Scientist: The surface this nanobody covers is a helix face and a neighbouring loop leading into another helix, on a PAS/PAC sensor hybrid histidine kinase from Caballeronia.

The target sequence is: MVRVLVVDDEPAIADSLSIILKDAGYEVASAADGRSALAMATEWRPDIILSDLTMPRMGGEELLRRLKRTHALAHVPMIAMSALAPRAGLGFAGFLQKPFSILAMLKLIKKTAS

The starting nanobody is: QVQLQESGGGLVQPGGSLRLSCAASGTDISLSIMGWYRQAPGKERELVASIFGFGYTKYAESVEGRFTISRDNVKNTLYLQMNSLKPEDTAMYYCRDFLSESWGQGTQVTVSS

A model of the two together, with the target as the first chain:
């Protein structure tokens, strides 16, 4: 079962996305910021990370940098959720531009998992 | 561009009912995460109810059993049926489209004898 880590500092969003992904057949965990996400990823070993870019303490770009420096996590694809496209060349596996639909999210995660 | 417009607020006695509406444009609410928030004077805005996916709903504990969130996908309109209203339900009520981070202007609900 594919493991998705959802990273968003808004609990209502993280909870709703988690329910949608579980209903779609994924195993899901969530974290409220990049620091907690890195700790969770190290322990739980997700197959995909879906993360908001703007978060307190550690944002999504710094999270990506930290993941790439960690041998066990360097190959985990990370999809960004953001109003603006991340800078090119940072290494995000995909990008969901806000506003996005649940269908677009599910399609991108399925594509990324294959 | 996402636009959200609430209506249906008003003054009601304790125990009464109101139905709030939120007309949406620029987004398909059936493909988003939609919710109602409220804000009483001096308090933070709090999530009251949300609807998403294939009709999953969530409620704040303080309103569960009394409020019902629903949507009409043809009219692209979100609803909040509020029954058994209490003075502590008095607040400005806001519609939100979570995935666009858009808010409506709000509609006032006042529960007072």
């Amino acid at each position: 079962m594919v493991r998705v880590l959802v990273v968003d500092d808004e609990p209502a969003i993280a909870d709703s996305l988690s329910i949608i992904l579980k209903d779609a057949g994924y195993e899901v965990a969530s974290a409220a910021d990049g620091r907690s996400a890195l700790a969770m990823a190290t322990e739980w070993r997700p197959d995909i990370i879906l993360s908001d870019l703007t978060m307190p303490r550690m944002g999504g770009e710094e999270l990506l940098r930290r993941l790439k420096r960690t041998h066990a996590l360097a190959h985990v694809p990370m999809i960004a959720m953001s109003a603006l496209a991340p800078r090119a060349g940072l290494g995000f596996a995909g990008f969901l531009q806000k506003p996005f639909s649940i269908l677009a999210m599910l399609k991108l995660i399925k594509k990324t998992a294959s | 561009q996402v636009q959200l417009q609430e209506s249906g607020g008003g003054l009601v006695q304790p125990g009464g009912s109101l139905r709030l509406s939120c007309a949406a444009s620029g987004t398909d609410i059936s493909l988003s995460i939609m919710g109602w928030y409220r804000q009483a004077p001096g308090k933070e805005r709090e999530l009251v109810a949300s609807i998403f996916g294939f009709g999953y709903t969530k409620y704040a504990e303080s309103v569960e059993g009394r409020f019902t969130i629903s949507r009409d996908n043809v009219k692209n309109t979100l609803y909040l049926q509020m029954n058994s209203l209490k003075p502590e339900d008095t607040a400005m009520y806001y519609c939100r489209d979570f995935l666009s981070e858009s808010w409506g202007q709000g509609t006032q609900v006042t529960v007072s004898s």

Colleague: Numbering runs sequentially along each chain, without an antibody scheme. Every structure and outcome here is computed, and none is measured.

Scientist: What does Ser100Ala do in the binder's CDR3?

Colleague: It is predicted to stabilize the complex greatly, and becomes the reference, the best design so far. Both side chains lie against target Pro99, whose nonpolar ring probably suits a methyl better than a hydroxyl.

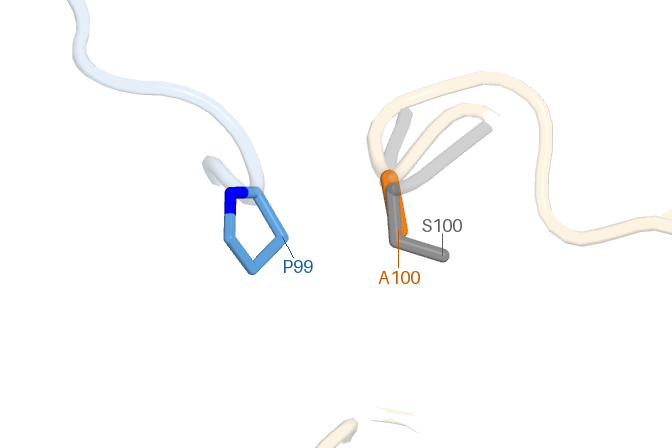
Binder Ser100Ala beside target Pro99, with the old side chain gray, the new one orange and target residues blue. These views use one predicted model apiece and draw its polar contacts as dashes; the description keeps to bonds found in a majority of the models.

Scientist: And Gly53Ile in CDR2 with Ala100Tyr?

Colleague: That mutant ranks far lower, with no reliable binding pose. In the reference, Gly53 grazes target Ile102 and Ala100 meets target Pro99. Either larger side chain might crowd the interface.

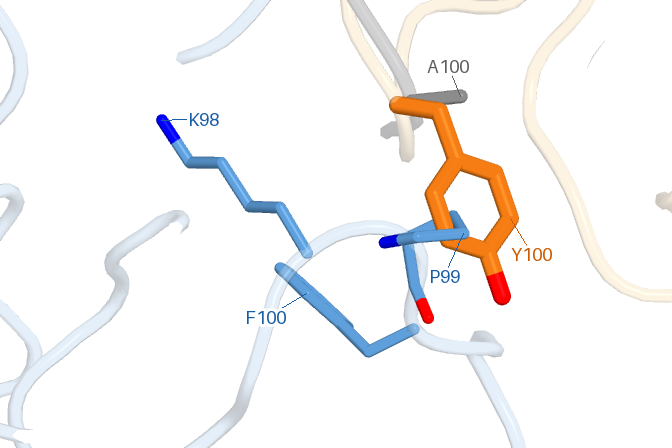
Ala100Tyr, overlaid on the earlier pose, with target Lys98, Pro99 and Phe100.

Scientist: How about Gly53Gln alone?

Colleague: Predicted affinity decreases sharply, and the placement becomes uncertain. A flexible polar amide may be a poor neighbour for target Ile102, which glycine only brushes.

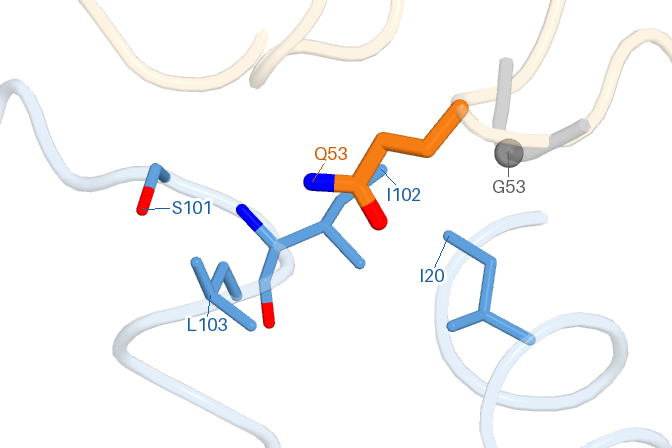
Gly53Gln, overlaid on the earlier pose, with target Ile20, Ser101, Ile102 and Leu103.

Scientist: What about Arg96Met with Leu99Phe, both in CDR3?

Colleague: They are predicted to destabilize the complex severely, leaving no dependable pose. Methionine cannot keep Arg96's salt bridge to target Glu10, and a ring may not fit where Leu99 meets target Phe100. Their shares cannot be separated.

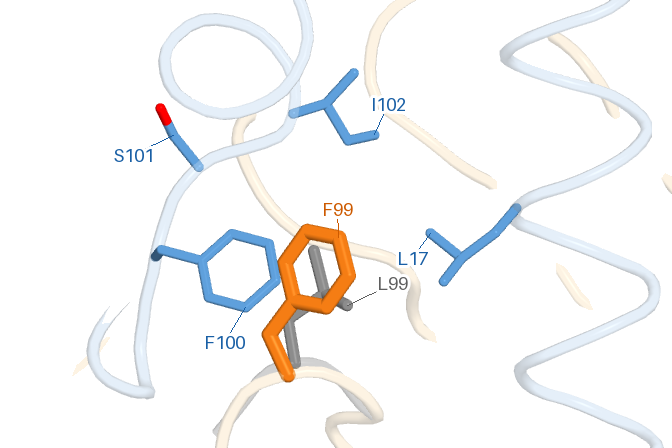
Leu99Phe with target Leu17, Phe100, Ser101 and Ile102.

Scientist: In CDR1, what does Ser32Gly do?

Colleague: It ranks lower. Either residue only skims target Ile102, so the contacts don't explain it. Glycine might loosen the loop.

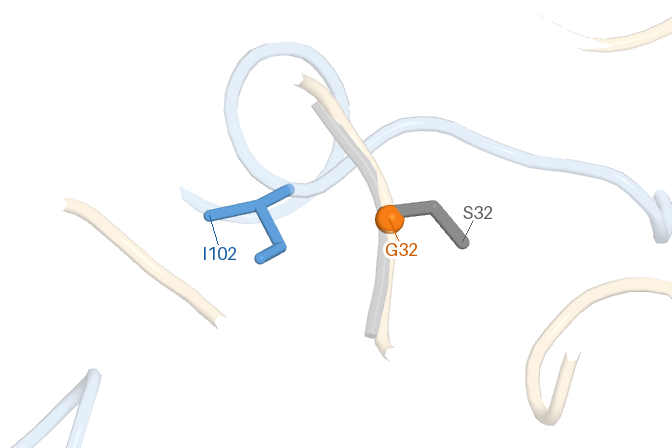
Ser32Gly beside target Ile102.

Scientist: And Tyr56Leu in CDR2?

Colleague: Predicted affinity decreases steeply, and no clear pose emerges. Tyr56 rests on target Ile19, and leucine, though hydrophobic, may lack the ring's reach and flat face.

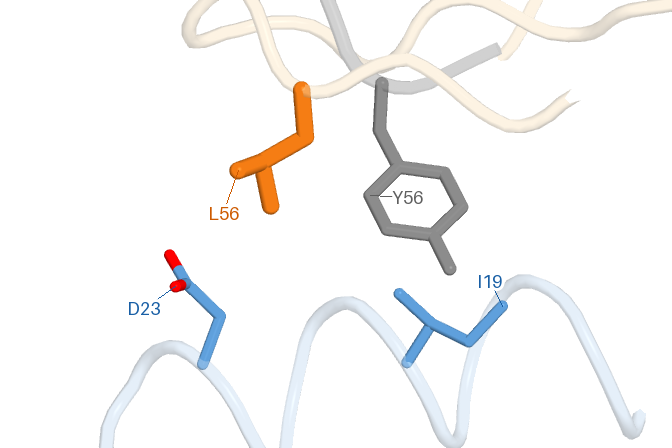
Tyr56Leu with target Ile19 and Asp23.

Scientist: What happens with Leu99Asp?

Colleague: It ranks far lower, without a trustworthy pose. Replacing the leucine against target Phe100 would put a charge in a nonpolar contact, which is probably costly.

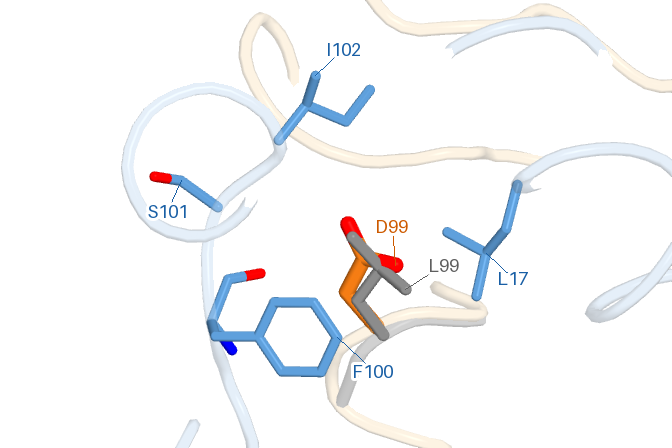
Leu99Asp, overlaid on the earlier pose, with target Leu17, Phe100, Ser101 and Ile102.

Scientist: And Leu99Tyr?

Colleague: It is predicted to destabilize the complex heavily, and the pose is again unresolved. Since both a small acid and a large ring fare badly, the spot beside target Phe100 seems to need leucine's shape as well as its nonpolar character.

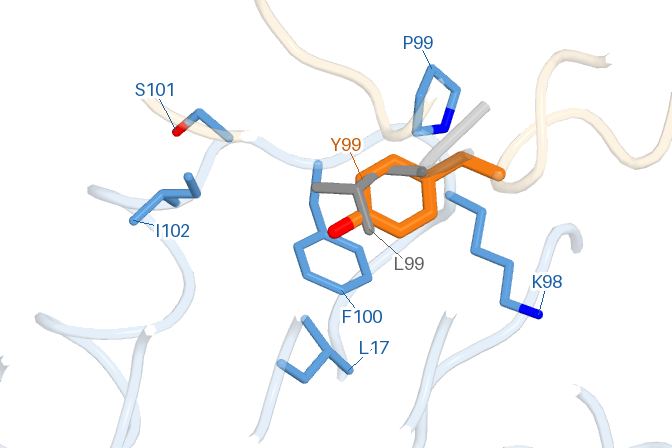
Leu99Tyr with target Leu17 and Lys98 through Ile102.

Scientist: What about Leu31Asp in CDR1 with Gly53His?

Colleague: Predicted affinity increases, and this mutant becomes the reference. Asp31 keeps leucine's packing on target Ser101 and backbone hydrogen bond to Ile102, adding hydrogen bonds to Ser101 and the Leu103 backbone. A short carboxylate suits such donors at the start of a helix. His53 settles against target Ile20 and Ile102, where glycine offered little.

Elsewhere, binder Ile33 trades target Leu17 for Ile102, binder Phe98 gains target Ser16, and binder Glu101 reaches target Ala83. Neither substitution can be credited alone.

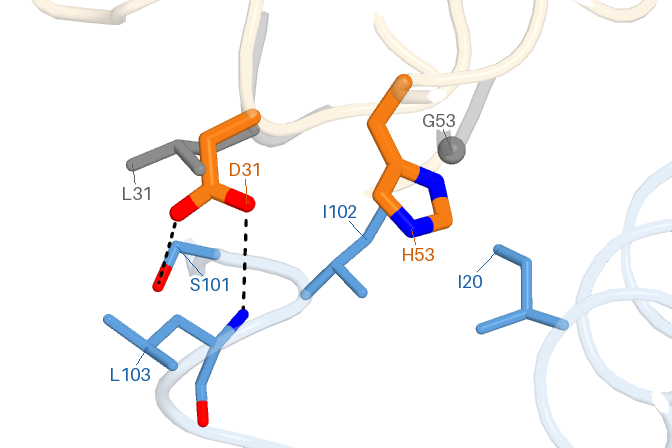
Leu31Asp and Gly53His with target Ile20, Ser101, Ile102 and Leu103.

Scientist: From there, what do Asp31Glu and His53Tyr do?

Colleague: The mutant ranks far lower and has no convincing pose. Glutamate's extra length could misalign the hydrogen bonds to target Ser101 and Leu103, or tyrosine could be too large beside target Ile20 and Ile102.

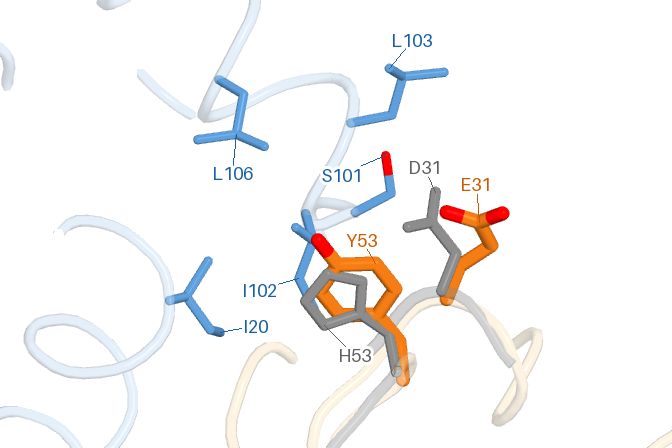
Asp31Glu and His53Tyr with target Ile20, Ser101, Ile102, Leu103 and Leu106.

Scientist: And Asp31Ser with Tyr56Trp?

Colleague: Predicted affinity decreases greatly, with the binder's position left in doubt. Serine may not reproduce aspartate's bonds to target Ser101 and Leu103, while tryptophan may sit awkwardly on target Ile19. Either could be responsible.

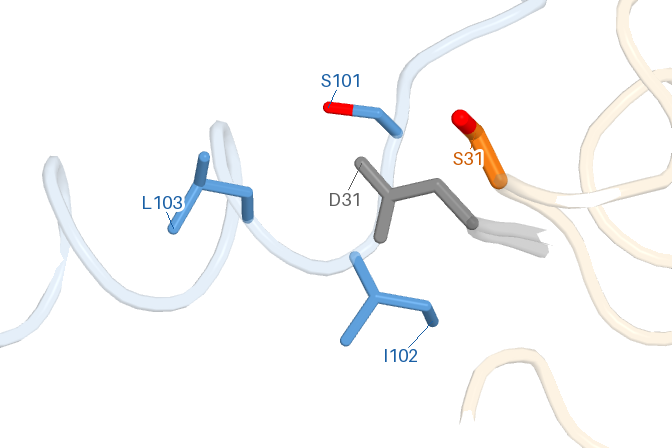
Asp31Ser with target Ser101, Ile102 and Leu103.

Scientist: How does Phe98Asp fare in CDR3?

Colleague: It is predicted to destabilize the complex strongly, and no firm pose remains. The binder's ring covers target Ala12, Ile13 and Ser16, a mostly nonpolar patch that a small charged group is unlikely to suit.

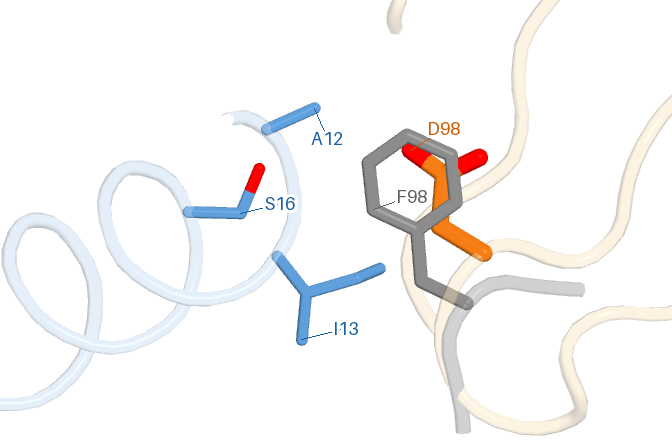
Phe98Asp with target Ala12, Ile13 and Ser16.

Scientist: What about Phe52Leu in CDR2 with Arg96Thr?

Colleague: It ranks about level, so the reference stays. Leu52 keeps phenylalanine's contacts with target Ser16, Ile19 and Ile20, while Thr96 gives up the salt bridge to target Glu10 and finds no lasting partner.

Binder Asp31 gains a hydrogen bond to the target Ile102 backbone, and binder Phe54 meets target Ile20. Binder Leu99 loses its backbone bond to target Phe100, and the contacts with target Ser16 from Phe98 and target Ala83 from Glu101 disappear. The substitutions could each be neutral, or could cancel.

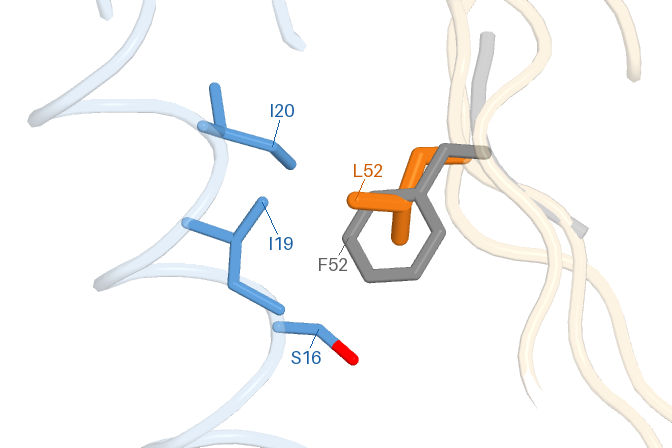
Phe52Leu with target Ser16, Ile19 and Ile20.

Scientist: And Phe52Lys?

Colleague: Predicted affinity decreases drastically, and the docking is uncertain. Lysine would bring a charge to target Ile19 and Ile20, which probably need nonpolar cover.

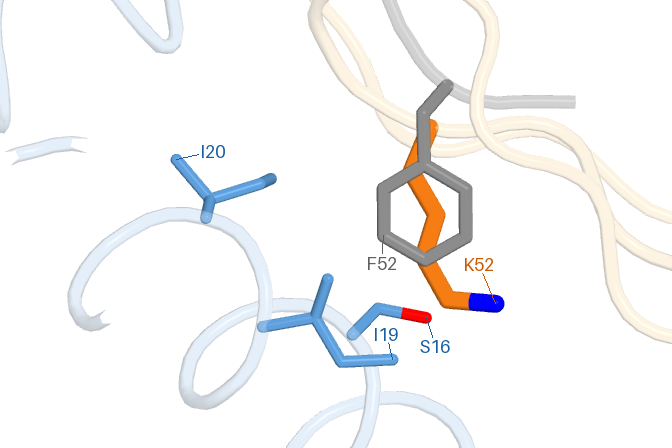
Phe52Lys with target Ser16, Ile19 and Ile20.

Scientist: What of Asp31Phe with Tyr56His?

Colleague: The pair ranks far lower, with no settled pose. Phenylalanine cannot make aspartate's side-chain hydrogen bonds to target Ser101 and Leu103, and histidine offers target Ile19 a smaller, more polar ring. Either or both may matter.

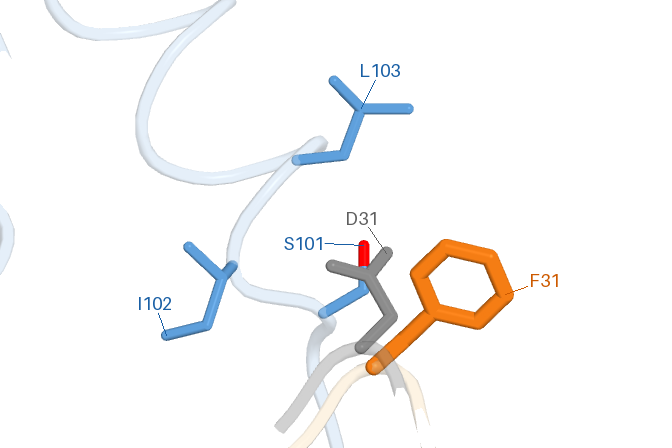
Asp31Phe with target Ser101, Ile102 and Leu103.

Scientist: What does Phe52Leu do alone?

Colleague: It is predicted to stabilize the complex greatly, and becomes the reference. Leucine still touches target Ser16, Ile19 and Ile20, but binder Ile33 regains target Leu17 and binder Phe54 meets target Ile20. Binder Phe98 loses target Ser16, and binder Glu101 loses target Ala83.

Perhaps the smaller side chain lets its neighbours sit closer to the helix. The comparison also implies that Arg96Thr cancels this gain in the double mutant, plausibly by removing the salt bridge.

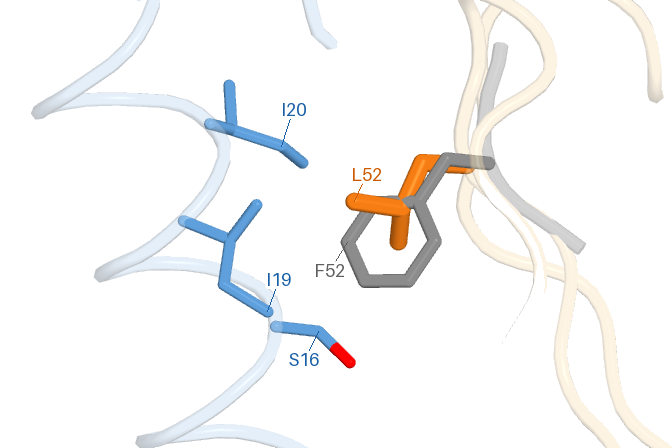
Phe52Leu alone with target Ser16, Ile19 and Ile20.

Scientist: And Ser32Lys with Phe54Arg?

Colleague: Predicted affinity decreases sharply, so the reference stays. Lys32 reaches target Phe100 and Ser101, where serine only brushed Ile102. Arg54 forms a salt bridge with target Asp23, replacing phenylalanine's packing on Ile20 and Asp23. Meanwhile, binder Leu99 loses its backbone bond to target Phe100 and its contact with Ile102. The new contacts apparently fail to repay these losses, though neither substitution is isolated.

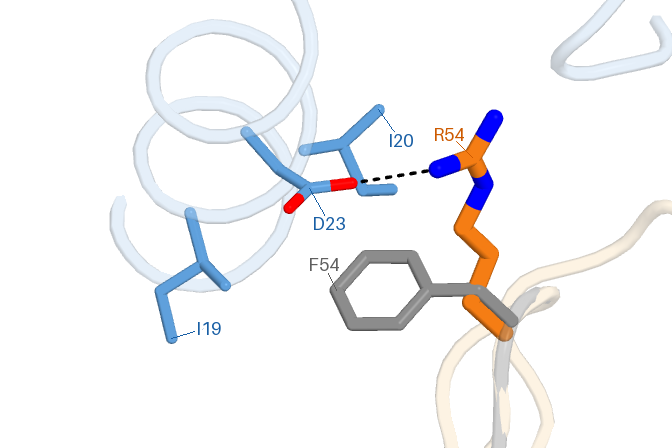
Phe54Arg with target Ile19, Ile20 and Asp23.

Scientist: Which design comes out best overall?

Colleague: The one carrying Leu31Asp, Phe52Leu, Gly53His and Ser100Ala. It ranks far higher than the start, and its interface is modelled with confidence.

Its sequence is: QVQLQESGGGLVQPGGSLRLSCAASGTDISDSIMGWYRQAPGKERELVASILHFGYTKYAESVEGRFTISRDNVKNTLYLQMNSLKPEDTAMYYCRDFLAESWGQGTQVTVSS

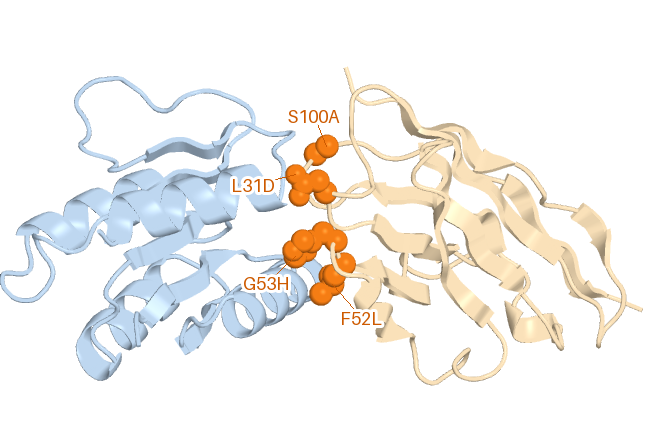
The final complex, with the target pale blue, the binder pale orange and side chains that differ from the start as orange spheres.

Scientist: So what does this target want from a binder?

Colleague: The predictions favor closely fitted, largely nonpolar cover on the helix face. Binder Ile33 and Leu52 lie over target Ser16 and Ile20, and the rings of binder Phe54, Tyr56 and Phe98 cover target Ile20, Ile19 and Ile13, respectively. Along the target's loop, they favor leucine at binder position 99, against Phe100, and a small nonpolar alanine at binder position 100, against Pro99.

Polar groups are favored where they have well-placed partners. Binder Asp31 bonds to target Ser101 and the backbone just beyond, and is supported as a pair with binder His53, between target Ile20 and Ile102. Binder Arg96 forms a salt bridge with target Glu10. Binder Glu101 forms another with target Lys98, though no mutant tests it.

The predictions argue against the charges tried at binder positions 52, 98 and 99, and against tyrosine at 99, glycine at 32, glutamine at 53 and leucine at 56. They also disfavor trading established packing and backbone bonds for a new salt bridge.